Researcher: A proline sits among charged residues in a loop of our target, an extracellular membrane protein with a CFEM domain from the Fusarium oxysporum species complex. The binder is a nanobody, numbered sequentially along its chain.

Target sequence: MQFLSLLVLLAPVASSCGDNTYRCKNPDKSTAEEQAVTTKICSSLGNGYCYCNHRAEWFCDTFGEDINKFKRSCEDQGENWYWVDC

Starting nanobody: QVQLVESGGGLAKPGGSLRLSCVATGTLSSLNTMGWYRQAPGKDRELVAEISTSGDTNYADSVKGRFTISRDDAKNAVYLQMSDLKSEDTAVYYCNILDLYRPGGPRRVTEYWGQGTRVTVSS

How does it sit on the target?

Modeller: CDR1 and CDR2 meet that proline, target P27. CDR3 reaches the target's E75 to V84 stretch, and the framework lies against target H54 and R55. Every structure and binding outcome we discuss is a computational prediction, with no measurement behind it.

Researcher: Take N58S in CDR2. The binder's N58 hydrogen bonds to target E57. What does serine do?

Modeller: It gives a poorer predicted binder, with no reliable placement on the target. Serine may be too short to reach E57. The starting design remains the parent sequence, the best so far, on which each variant is built.

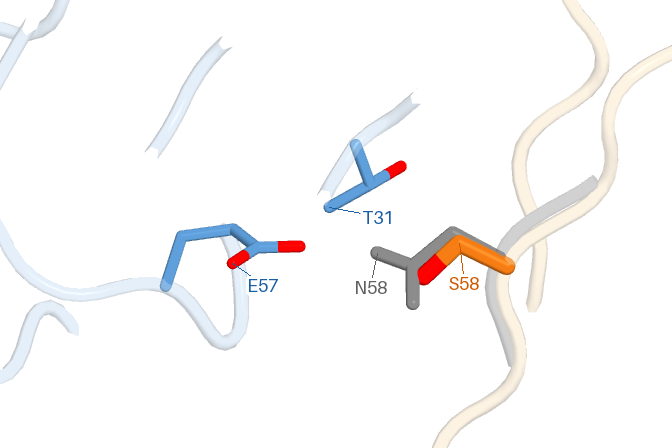
N58S overlaid on the parent pose near target T31 and E57, with the old side chain gray, the new one orange and target residues blue. Only one of the repeated predictions is pictured each time, with dashes for its possible hydrogen bonds; only those that persist from model to model count as bonds in the text.

Researcher: In CDR3, V109 rests against target Y82. How does V109P fare?

Modeller: The modelled interaction gets much weaker, and the pose becomes uncertain. Proline restricts the backbone and lacks an amide hydrogen, so it may distort the segment facing Y82.

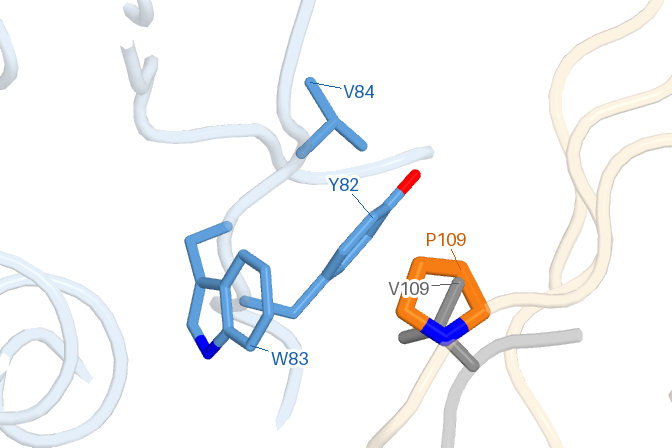
V109P beside target Y82, W83 and V84.

Researcher: Binder T57 only grazes target T31. What about T57Y?

Modeller: That is a large predicted loss, with no dependable pose. So faint a contact doesn't explain it, though the bulky ring might disturb CDR2 itself.

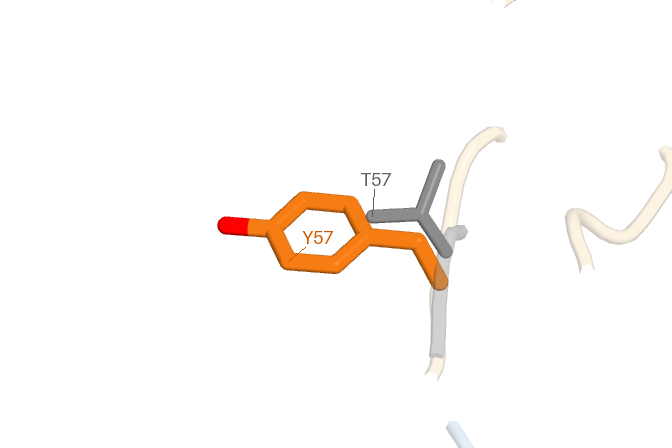
T57Y, with no target residue close enough to be drawn.

Researcher: CDR3's R107 lies against target E75 and hydrogen bonds to the backbone of E75, G78, E79 and W81. And R107K?

Modeller: It is predicted to bind better and becomes the parent sequence. Lysine keeps those backbone bonds and now leans on E79. Backbone carbonyl oxygens carry partial negative charge, and its compact ammonium group may fit among them more neatly than arginine's broad, flat tip.

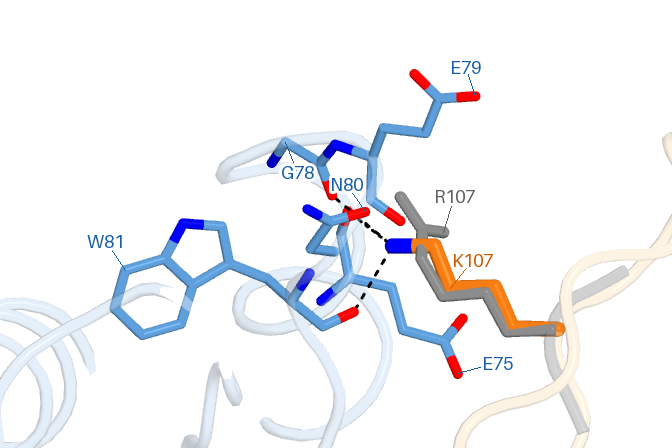
R107K with target E75, G78, E79, N80 and W81.

Researcher: Binder S54 touches target D28 and makes a backbone-to-backbone hydrogen bond with P27. What comes of S54R?

Modeller: Predicted binding is about the same, so the parent sequence stands. Arginine forms a salt bridge with target E33 and touches D28 and K29, but K29 is also positive. The backbone bond to P27 goes, as do binder D56's hydrogen bonds to target T31. The gains and costs seem to cancel.

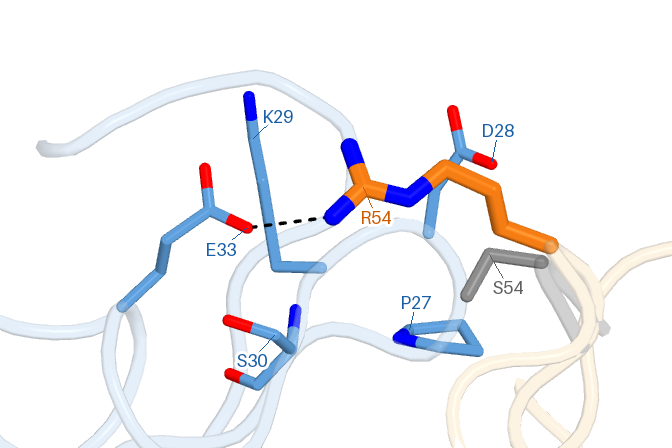
S54R near target P27, D28, K29, S30 and E33.

Researcher: K107M replaces the lysine bonded to the target backbone around G78. How does that go?

Modeller: The variant is far inferior by the score and has no trustworthy pose. Methionine has similar length but neither charge nor a hydrogen bond donor, which suggests that the site depends on the polar tip.

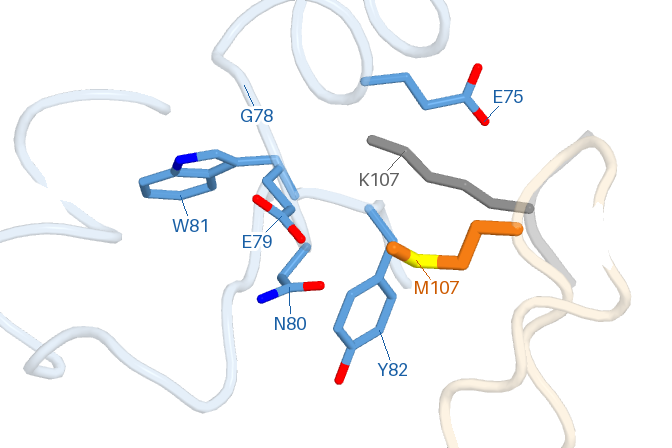
K107M with target E75 and G78 through Y82.

Researcher: CDR3's R102 touches target E79, forms a salt bridge with it and hydrogen bonds to N80. What happens with R102N?

Modeller: The modelled interaction hardly changes, and the parent sequence stays. Asparagine keeps only the bond to N80. The salt bridge appears dispensable, perhaps because water competes well for those charges.

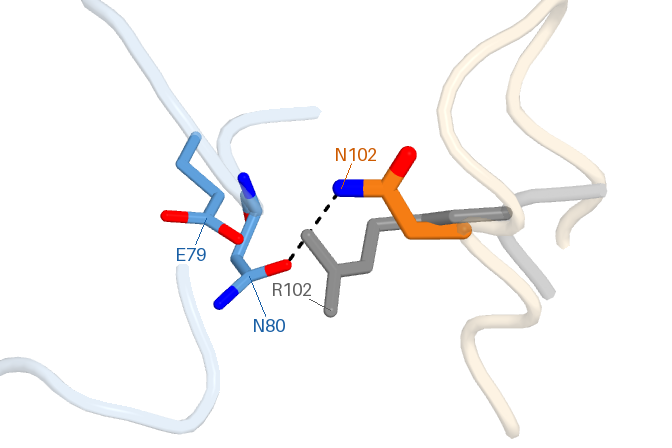
R102N beside target E79 and N80.

Researcher: Consider S54D/K107D/V109G. In the parent sequence, S54 meets target P27 and D28, K107 bonds to the backbone around G78, and V109 touches Y82.

Modeller: Together they make a much poorer predicted binder that finds no settled position. Aspartates could be repelled by D28 and the carbonyls, while glycine leaves no side chain against Y82. The blame can't be divided among them.

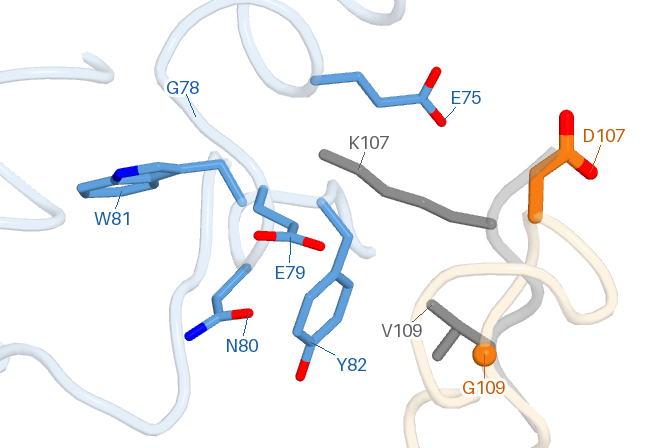
K107D and V109G overlaid on the parent pose, with target E75 and G78 through Y82.

Researcher: Binder N58 touches target T31 here, besides bonding to E57. What does N58D give?

Modeller: A large predicted loss, with the pose left in doubt. Aspartate keeps the shape but trades the donor amide for a negative charge facing E57. Taken with the serine result, this suggests a need for both reach and a hydrogen bond donor.

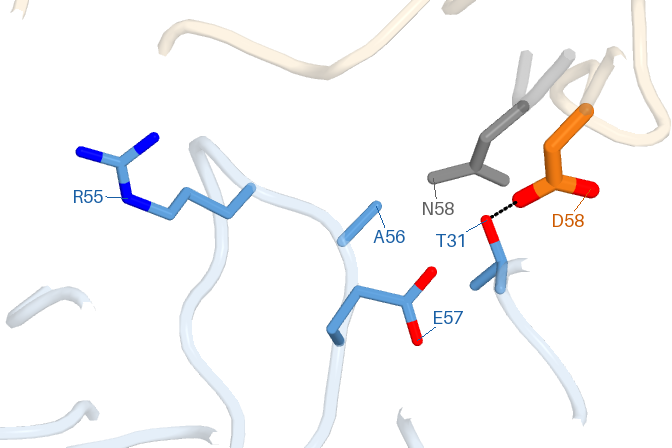
N58D near target T31, R55, A56 and E57.

Researcher: What about L31H/S52I/T53M? All of the original residues touch target P27. L31 also meets N80, and S52 and T53 hydrogen bond to the P27 backbone.

Modeller: It is predicted to bind far worse, and no convincing complex emerges. Isoleucine cannot replace serine's hydroxyl, and the larger side chains may crowd P27, but no substitution is isolated here.

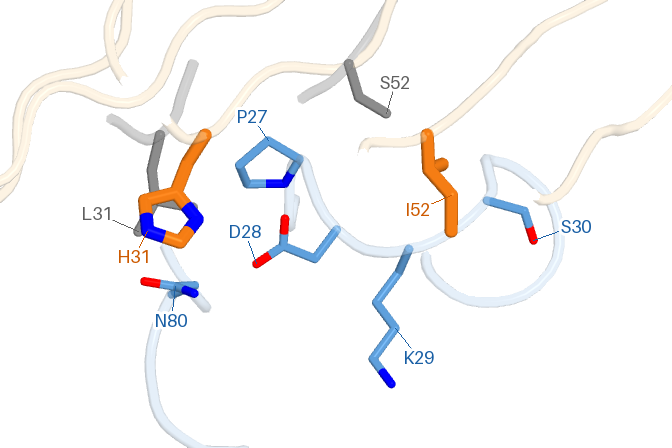
L31H and S52I near target P27, D28, K29, S30 and N80.

Researcher: Binder D56 touches target S30 and hydrogen bonds to T31, while R102 engages E79 and N80. How does D56E/R102Y do?

Modeller: The modelled interaction weakens sharply, leaving the binder's position unclear. Glutamate may overshoot T31, or tyrosine may fit badly by E79. Either could be responsible.

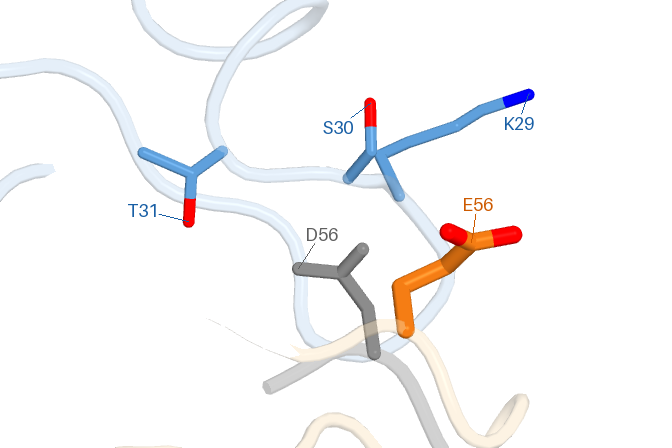
D56E beside target K29, S30 and T31.

Researcher: L100A/K107P alters the CDR3 leucine lying against target P27, N80 and Y82, along with the backbone-bonding lysine. The result?

Modeller: A far poorer predicted binder, without a credible pose. Alanine probably leaves a gap between the P27 and Y82 rings, and proline cannot donate lysine's hydrogen bonds. Since K107M alone is already damaging, the alanine's cost is unknown.

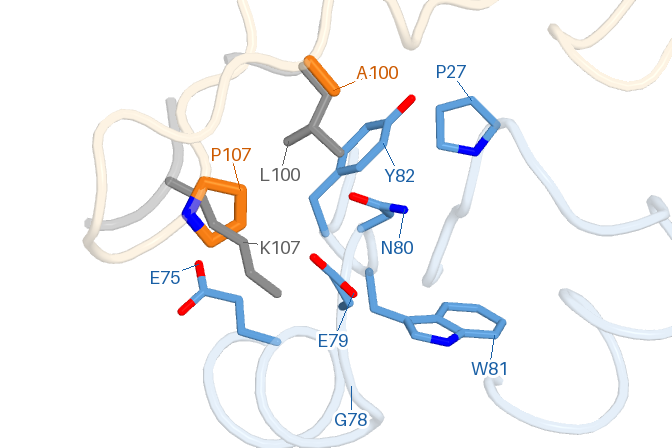
L100A and K107P with target P27, E75 and G78 through Y82.

Researcher: Now S52N/S54R. Both serines hydrogen bond to the target's P27 backbone, with S52 also touching P27 and S54 touching D28.

Modeller: The pair is superior by the score and is carried forward. N52 stays against P27 and bonds to the K29 backbone. R54 bonds to the D28 backbone and pairs with E33, though it remains near K29. Binder D56 loses its bonds to T31, and binder E50 comes near the like-charged target E34. As S54R alone is neutral, the gain likely comes from asparagine's longer reach or from the two working together.

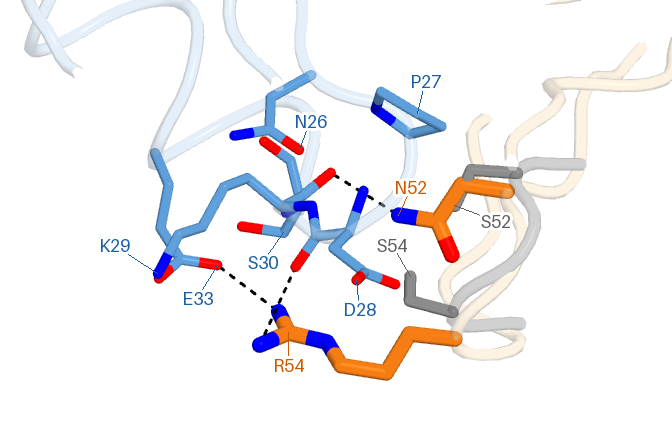
S52N and S54R with target N26 through S30 and E33.

Researcher: Binder T33 just brushes target K25 and P27, and N52 has those P27 and K29 contacts. What follows from T33S/N52R?

Modeller: Predicted binding gets much worse. S33 brushes only P27. R52 keeps the asparagine's contacts, touches T31 and forms salt bridges with target E34 and E57, but sits near the positive K25. Binder D56 regains a bond to T31, while L31 loses contact with P27 and L98 with K25. The new bridges may come at the price of close packing, although T33S could contribute too.

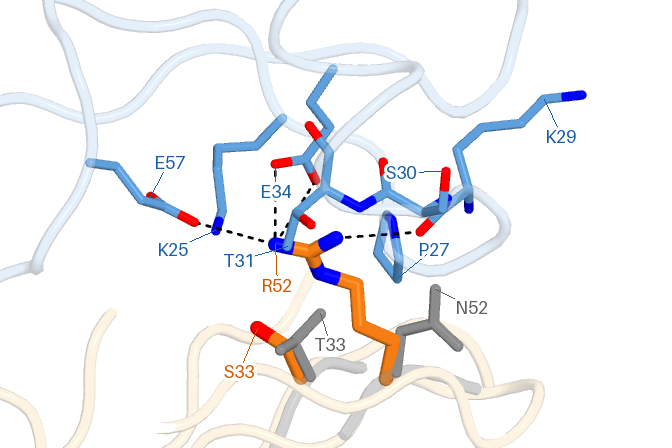
T33S and N52R near target K25, P27, K29, S30, T31, E34 and E57.

Researcher: Binder R54 holds target D28 and E33, with K29 close by. How does R54G compare?

Modeller: It brings a large predicted loss. Glycine makes only glancing contact with P27 and D28, and the salt bridge is gone. Serine matches arginine in the earlier background, so charge may not be the whole reason. Glycine could also loosen CDR2.

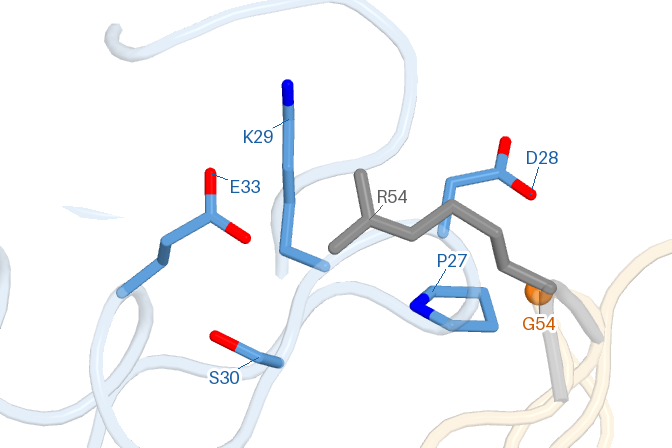
R54G beside target P27, D28, K29, S30 and E33.

Researcher: In CDR1, L31 sits against target P27 and N80. What does L31D do?

Modeller: The modelled interaction becomes far weaker. Aspartate gives up that packing and puts a negative charge near target D28. Both effects probably hurt.

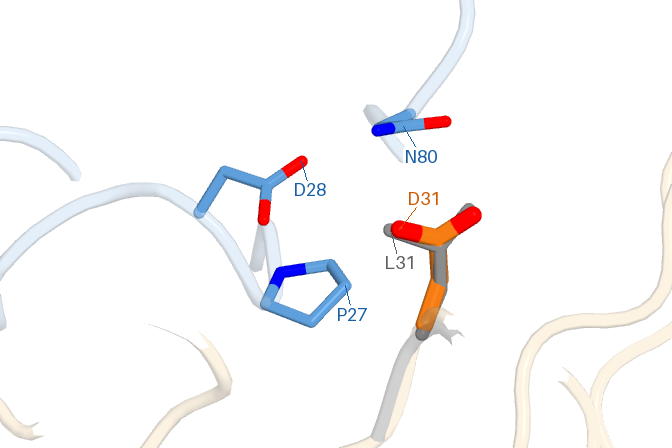
L31D near target P27, D28 and N80.

Researcher: CDR3's E111 forms a salt bridge with target R55. And E111D?

Modeller: It is far inferior by the score. The bridge survives, but framework R45 stops packing against target H54, a contact present in the parent sequence. The shorter acid might shift the framework to reach R55, though the contacts hardly explain so large a drop.

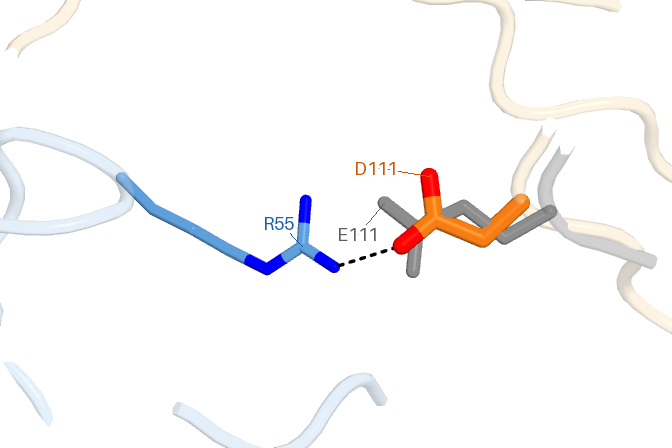
E111D with target R55.

Researcher: Take L31K/R102I/P106L. L31 touches target P27 and N80, R102 engages E79 and N80, and P106 has no lasting target contact.

Modeller: This is a better predicted binder, and it becomes the parent sequence. K31 keeps leucine's contacts and adds a salt bridge with target D28. I102 simply rests on E79, L106 still has no stable contact, and binder K107 now packs against E75. Lysine plausibly offers a carbon chain for P27 and a charge for D28, which fits the aspartate result, but the gain belongs to the whole set.

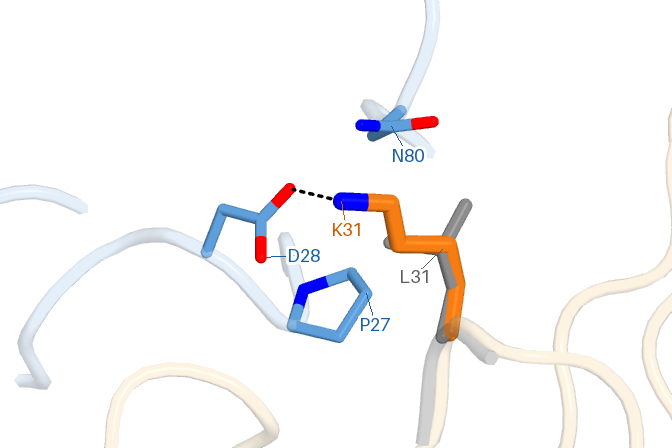
L31K with target P27, D28 and N80.

Researcher: What about E111Y, replacing the glutamate paired with target R55?

Modeller: It is predicted to bind much worse. Tyrosine only skims R55 and V84, and the binder's Y37 and R45 lose their contacts with target H54. Both substitutions at this position disturb that patch, suggesting that glutamate's length and charge help seat the framework.

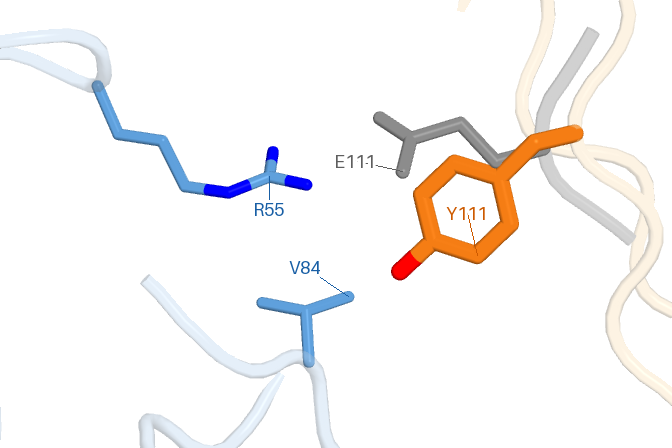
E111Y beside target R55 and V84.

Researcher: Which design is best overall?

Modeller: The one carrying L31K/S52N/S54R/R102I/P106L/R107K. It is predicted to bind far better than the start, and its interface is modelled with confidence.

Final sequence: QVQLVESGGGLAKPGGSLRLSCVATGTLSSKNTMGWYRQAPGKDRELVAEINTRGDTNYADSVKGRFTISRDDAKNAVYLQMSDLKSEDTAVYYCNILDLYIPGGLKRVTEYWGQGTRVTVSS

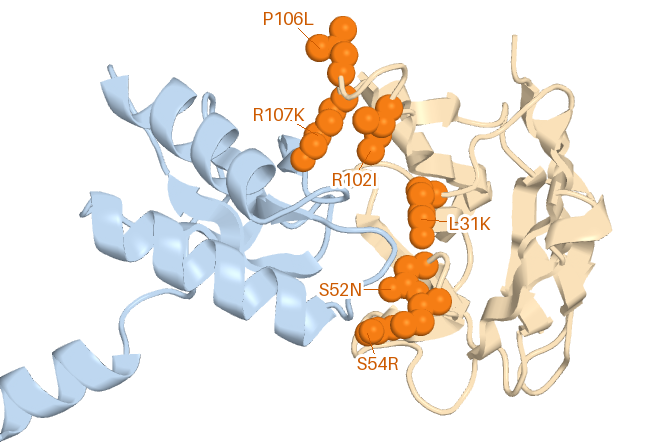
The final complex, with the target pale blue, the binder pale orange and side chains that differ from the start shown as orange spheres.

Researcher: So what does this target want from a binder?

Modeller: The predictions favor a lysine at binder 107, donating hydrogen bonds to the target backbone from E75 to W81. Around the target's P27 loop they favor asparagine at 52 together with arginine at 54, which reaches E33, and a side chain at 31 that packs on P27, with lysine also pairing with D28. Binder 58 suits a donor amide facing target E57, and 111 suits glutamate facing R55.

The best design also keeps L98, L100 and V109 against the target's K25, P27, Y82 and V84 surface, E50 paired with K25, and Y37, R45, L47 and W113 around target H54, though most of these are never varied alone. Binder 102 seems able to do without its charge.

The predictions argue against acids at 31 or 58, methionine at 107, glycine at 54, proline at 109, tyrosine at 57, and a shorter or aromatic residue at 111. An extra salt bridge is no guarantee of a predicted gain, especially when neighbouring contacts are lost.